Biochemist: The target is the bacterial antitoxin HicB.

Target sequence: MKKDFKYYLKLKYTERIKRNSDGSYFAEIEELPGCMTEADTKEQVLQMLEDAKRDWLEVALKRKIAVPEPSVDDYSGKFNVRMPKFLHRNLAYRAKSEGVSLNTLISTTLANAIKQ

Starting binder: SAIDEFIEEFREVKEEAKDEGFKRQFRYFIRDLLYVRELKESGEKALRDIAIIIAEMTFRKAKRIIKKSFDEEEAEELIERLSERFEAAVRELE

Computed backbone of the complex, before any changes:
């Protein structure tokens, strides 16, 4: 395949870093759902995020799960969706408890679904 | 459920360790696997794919820290226990 591990590893994904209330650090790759980690120091969390990125890509490619690419075009990425109240509540609660945005959780799910 | 048994095995391995850094990492792993369980319960295929990725990433991370924290024989035994539960959990997610 033309798009292999080395192809995706070079892409410029969006990294997000957040300091938790207990002083630890959380980091994630916005476009790769579940590609996230925590550590005690900023240096550790950045290294662990790179390791998590490699793991995420290896697992997804091995299992033939679609790998999202970072956005580089003019599409806004904003639209409205309607869903059952219980799903909205569960998504919001999960996102808040995990320290990730609701948008991140939903966008990752949609990206995976459209490549199936 | 196989995912519940996988989570429970992580809890058991965490209690067998004495190092607080190891225990802290396993608490993160358990939190991530609880998220996997929630994704599975949604019933959505796209969420199951994400759940599978997270489950395997968590298993890989656990293997690495176990290998650093235990001697070769103990590490192999712990990894085998986790591996059996991991395979069952992935089958349940698929």

Structural biologist: Every structure and every effect described here comes from a computer prediction, not a measurement.

Biochemist: What happens with Y28H, R31Y, R60F and V90K together in the binder?

Structural biologist: Y28 packs against target E38, R31 forms a salt bridge with it, R60 pairs with target D55 and E58, and V90 grazes target R63. The variant is predicted to destabilize the complex greatly, so the start remains the current lead. The binder shifts: H28 only grazes E38, Y31 loses contact, F60 rests on target V59, and K90 meets the like charge of R63. Binder E56 also loses its bridge to target K62. Poorer charge matching is a likely cause.

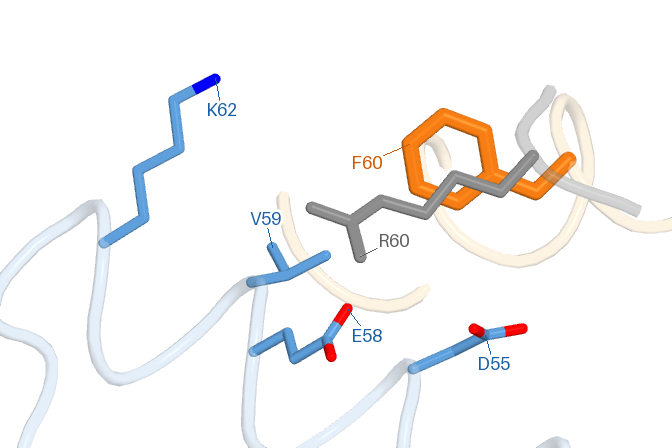
R60F beside target D55, E58, V59 and K62, with the old side chain gray, the new one orange and target residues blue. Each close-up shows one of several predicted models, with close polar atoms joined by dashes; the description keeps to bonds found in a majority of the models.

Biochemist: What about Y28T with D49E?

Structural biologist: Y28 lies against target E38, and D49 against target I65. The prediction is essentially level, and neither change is kept. In a shifted pose, T28 just brushes E38 while E49 still meets I65, suggesting that the ring at 28 is dispensable.

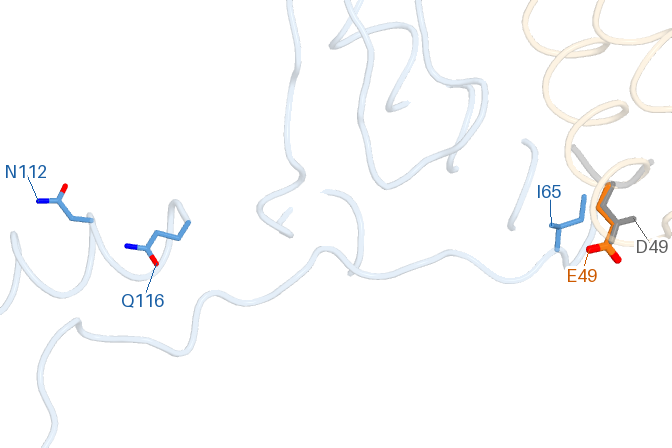
D49E with target I65, N112 and Q116.

Biochemist: And E56G with K61E?

Structural biologist: E56 packs on target V59 and bridges to K62 and R63, while K61 skims target M36. This comes out about even, so the current lead stays. The binder adopts a different pose, with G56 out of contact and E61 hydrogen bonding to target T37. New contacts may offset the lost ones, so E56 could still matter in the original pose.

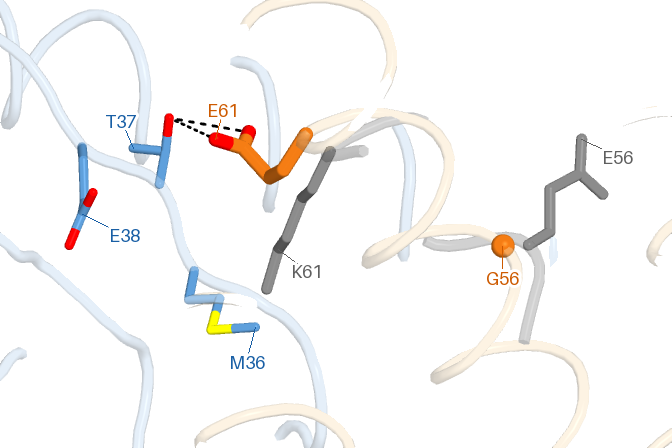
K61E and E56G, with the old binder laid onto the new pose, near target M36, T37 and E38.

Biochemist: How do R31N and M57Y fare?

Structural biologist: R31 pairs with target E38, and M57, on the binder's third helix, sits against target A52, D55 and W56. The variant falls far behind in the prediction. N31 has no lasting contact, while Y57 adds target G34 and C35 and a hydrogen bond to the M36 backbone. The pose moves, so the bulky ring may gain those contacts at the expense of the overall fit.

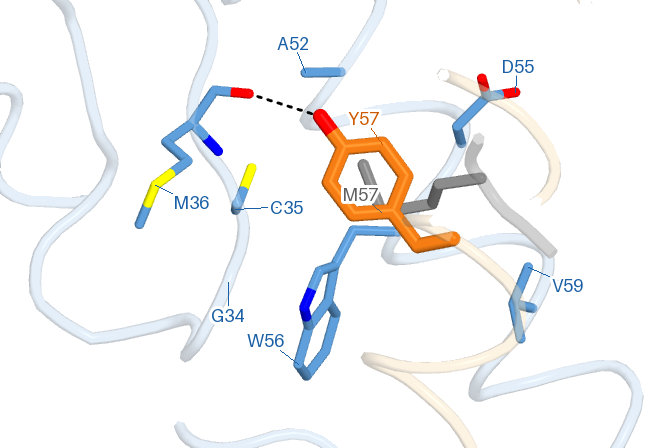
M57Y among target G34, C35, M36, A52, D55 and W56.

Biochemist: What do Q25E and R60E do?

Structural biologist: Q25 lightly touches target E38 and M48, and R60 bridges to target D55 and E58. Together they are predicted to destabilize the complex. The binder shifts, and neither glutamate holds a contact. Both put negative charge near target acids, so repulsion is plausible.

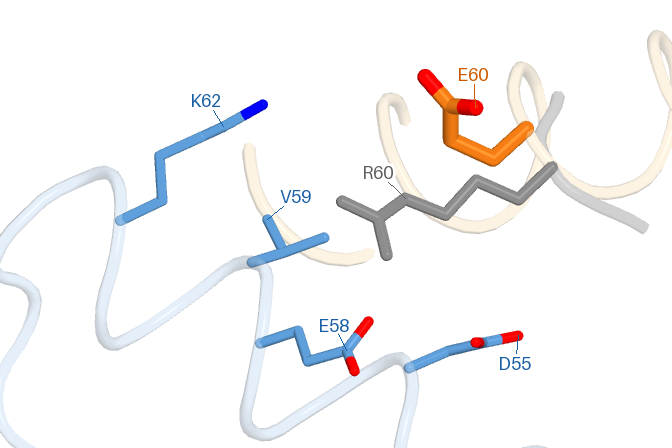
R60E with target D55, E58, V59 and K62.

Biochemist: Suppose the changes are Q25K, Y28D, L34F and E56Q?

Structural biologist: Q25 and Y28 adjoin target E38, L34 has no regular partner, and E56 pairs with target K62 and R63. This variant comes out far behind, and the prediction cannot place the binder reliably. There are no new contacts to interpret, although an acid near E38 and the loss of charge at 56 could both hurt.

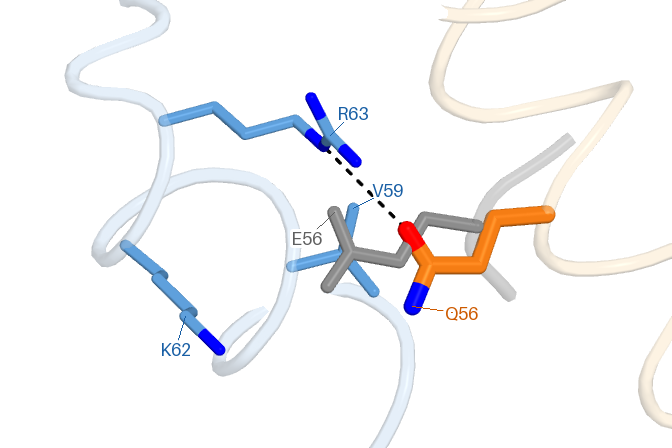
E56Q with target V59, K62 and R63.

Biochemist: What about Y35F and A46P?

Structural biologist: Y35 grazes target M36, and A46 grazes target N112. Predicted stability is about unchanged, and neither is adopted. The pose shifts and both contacts fade, so they probably contribute little.

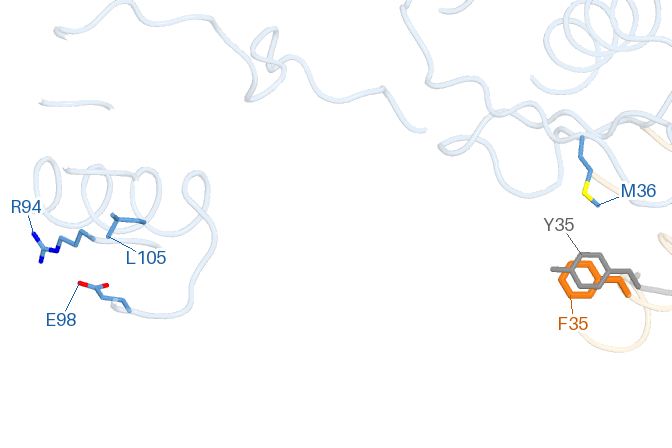
Y35F with target M36, R94, E98 and L105.

Biochemist: And R31Q with K45R?

Structural biologist: R31 has its salt bridge to target E38, while K45 has no consistent contact. The variant ties with the current lead, which stays. Q31 only brushes E38, and R45 finds no partner. That bridge appears expendable, which points suspicion toward the changes that accompany R31Y and R31N.

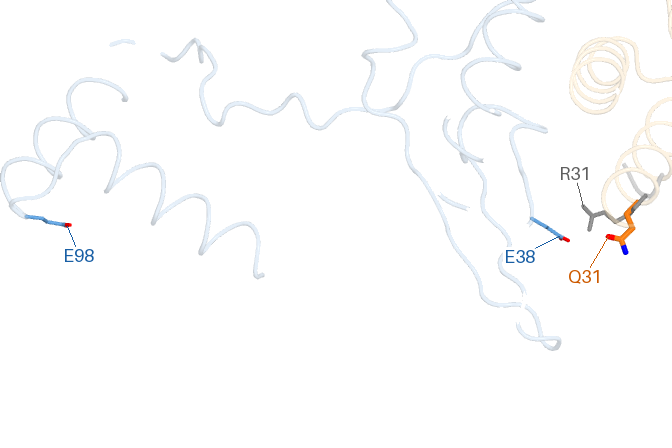
R31Q with target E38 and E98.

Biochemist: How does D32A with R60K compare?

Structural biologist: D32 skims target M36, and R60 packs against target D55 while bridging to it and E58. The pair comes out behind in the prediction. In a shifted pose, A32 loses contact, and K60 keeps both bridges but not the packing. Arginine's broad, flat tip may offer more than charge, though D32A could share the blame.

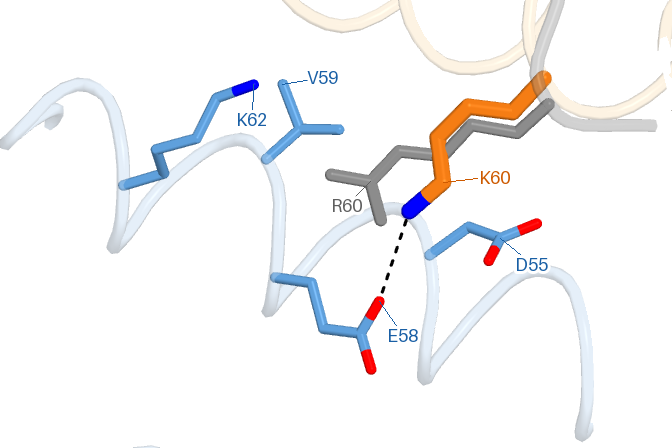
R60K with target D55, E58, V59 and K62.

Biochemist: What follows from I53L and M57Q?

Structural biologist: I53 nestles among target W56, V59, A60 and I65, and M57 lies against target A52, D55 and W56. A large destabilization is predicted. The binder shifts, with L53 keeping the same neighbors and Q57 touching its surroundings only loosely. A polar amide probably suits this largely nonpolar patch poorly, and leucine's different branching may also cost something.

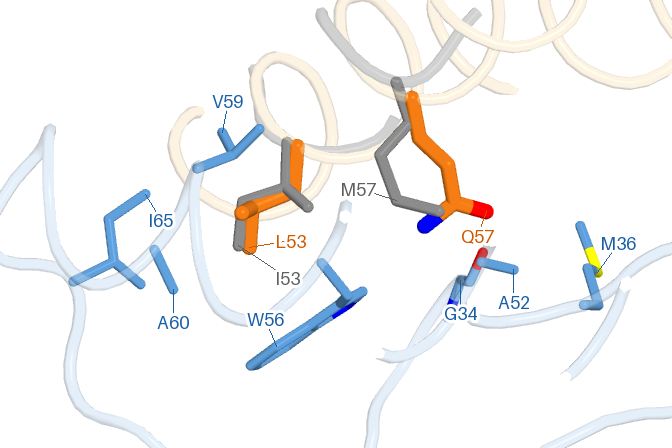
I53L and M57Q with target G34, M36, A52, W56, V59, A60 and I65.

Biochemist: And Y35R with D49K?

Structural biologist: Y35 brushes target M36, and D49 rests on target I65. The prediction hardly moves, so the start is still the current lead. R35 and K49 keep those same contacts. Position 49 accepts either charge, presumably because I65 is uncharged and meets the side chain's carbon stem.

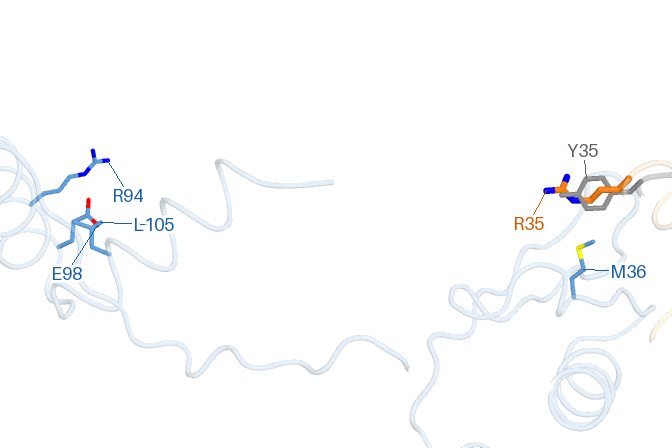
Y35R with target M36, R94, E98 and L105.

Biochemist: What if R31Q is paired with I50M?

Structural biologist: R31 bridges to target E38, and I50 packs against P33 in a target loop. This is predicted to destabilize the complex. The pose shifts, leaving Q31 grazing target G99 and M50 still on P33. Since R31Q is tolerated alongside K45R, I50M is the likelier cause, perhaps because flexible methionine fits less snugly than isoleucine.

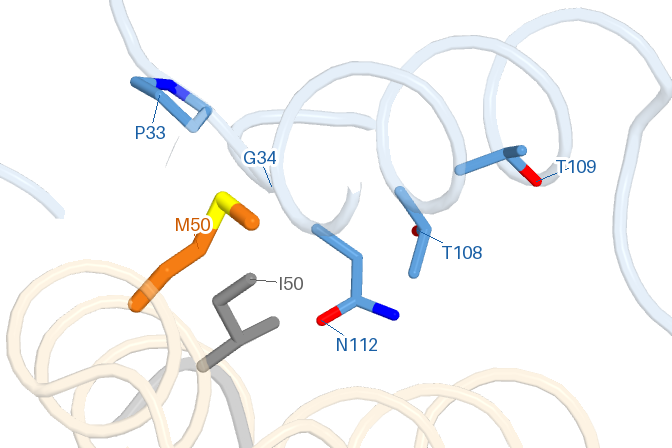
I50M with target P33, G34, T108, T109 and N112.

Biochemist: What about L47A, M57V, S69A and E84V?

Structural biologist: Only M57 has regular contacts, with target A52, D55 and W56. The variant comes out ahead in the prediction and becomes the current lead, with all four changes. The binder shifts, V57 packs against D55, and the other three still lack target partners. A compact nonpolar residue may seat the helix better than tyrosine or glutamine, but the contacts alone don't explain the gain, and the other changes could act through the binder's fold.

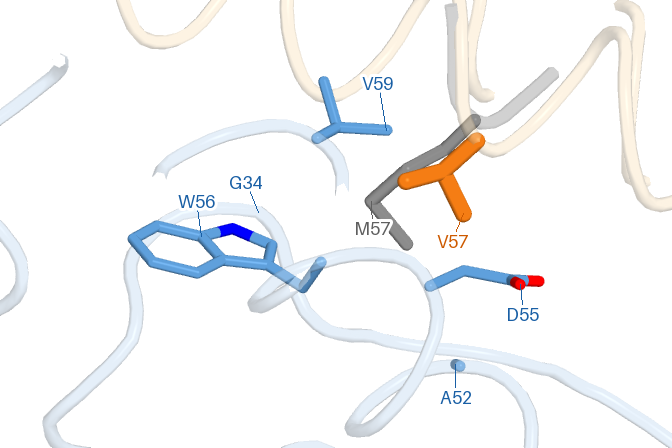
M57V with target G34, A52, D55, W56 and V59.

Biochemist: On that background, what do Y28S and I54V do?

Structural biologist: Y28 packs against target E38, and I54 against target G34. They are predicted to stabilize the complex, and both enter the current lead. S28 only skims E38, while V54 keeps its contact. Glycine exposes the target's backbone, so a shorter partner may allow a closer fit, though neither change can be credited alone.

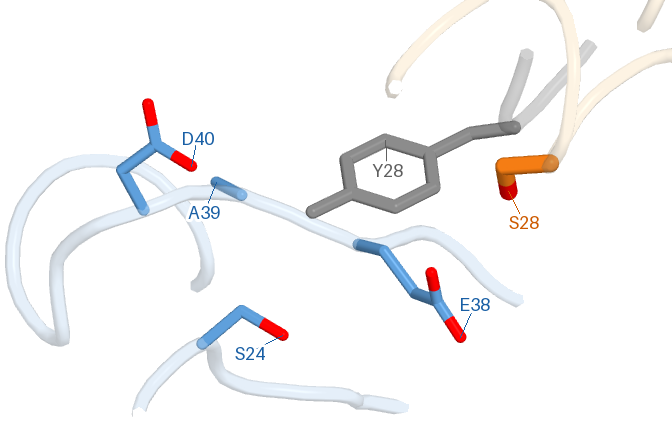
Y28S with target S24, E38, A39 and D40.

Biochemist: And S28F with V54Y?

Structural biologist: S28 brushes target E38, and V54 sits on target G34. This variant comes out behind, so serine and valine stay. F28 packs against E38, and Y54 reaches target M36 as well as G34. The added contact brings no predicted benefit, perhaps because one or both rings crowd the interface.

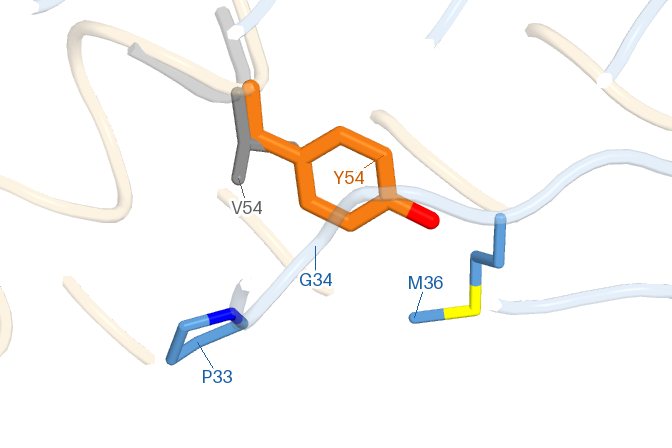
V54Y with target P33, G34 and M36.

Biochemist: How about Y35A and I53V?

Structural biologist: Y35 now lightly touches target P33, G34 and M36, and I53 contacts target W56, V59, A60 and I65. The complex is predicted to be much less stable. A35 loses contact, while V53 keeps all its neighbors. Binder I50 and V57 pick up target W56 and V59 respectively, and binder Q25 loses a hydrogen bond to the target E38 backbone. Valine may underfill the hydrophobic patch, though position 35 could also need a large side chain.

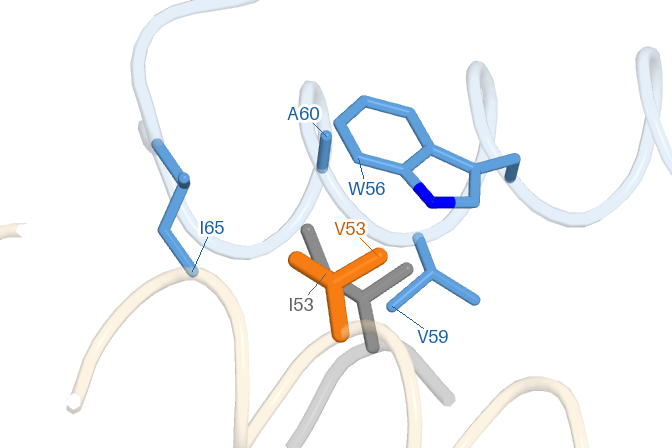
I53V with target W56, V59, A60 and I65.

Biochemist: What happens with Q25F and I52L?

Structural biologist: Q25 hydrogen bonds to the backbone of target E38, and I52 lies against target R63. The pair is predicted to stabilize the complex and is kept in the current lead. F25 trades the hydrogen bond for packing on target A39 and M48, while L52 stays on R63. Covering that nonpolar surface plausibly helps, although I52L may contribute.

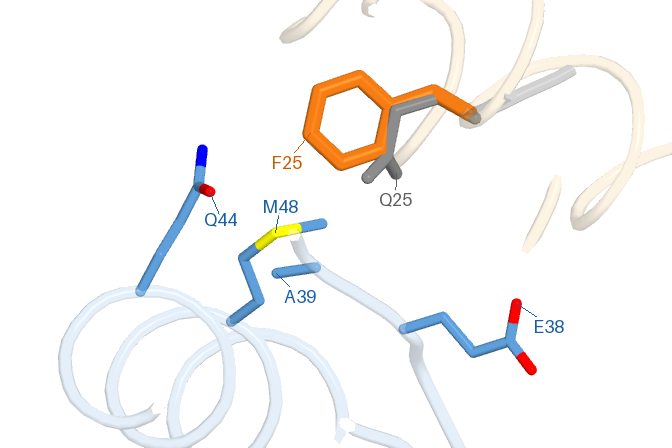
Q25F with target E38, A39, Q44 and M48.

Biochemist: Which design is best overall?

Structural biologist: That one, which comes out far ahead of the start with a confidently predicted interface. It carries Q25F, Y28S, L47A, I52L, I54V, M57V, S69A and E84V.

Final binder: SAIDEFIEEFREVKEEAKDEGFKRFFRSFIRDLLYVRELKESGEKAARDIALIVAEVTFRKAKRIIKKAFDEEEAEELIERLSVRFEAAVRELE

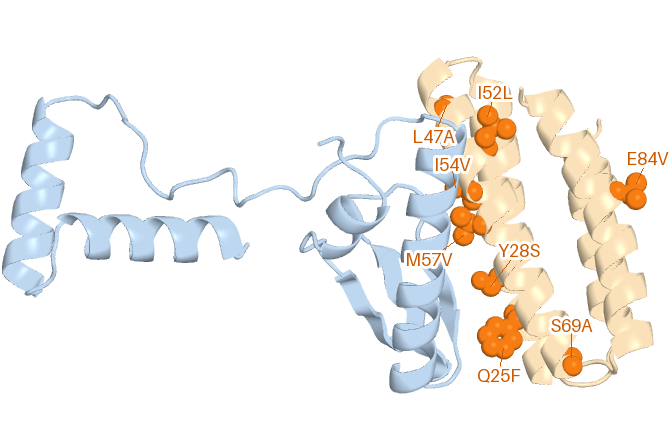
The final complex, with the target pale blue, the binder pale orange and the side chains that differ from the start as orange spheres.

Biochemist: So what does this target want from a binder?

Structural biologist: The predictions favor a closely fitted nonpolar center, though these lessons all rest on combined changes. Binder I53 fills the patch at target W56, V59, A60 and I65, and I50 covers target P33. Compact valines suit 54 and 57, against target G34 and W56. Leucine at 52 lies along target R63, and phenylalanine at 25 covers target A39 and M48.

Around that center, the predictions favor complementary charges, especially binder R60 facing target D55 and E58. Binder R64 also pairs with D55, R24 with target D40, E56 with target K62 and R63, and E94 with R63. A small residue suits binder position 28, while 49 takes either charge and the bridge from 31 seems optional.

They argue against replacing I50, I53 or R60 even with similar residues, against bulky rings at 54 or 57, against a polar residue at 57, and against acids facing the target's own.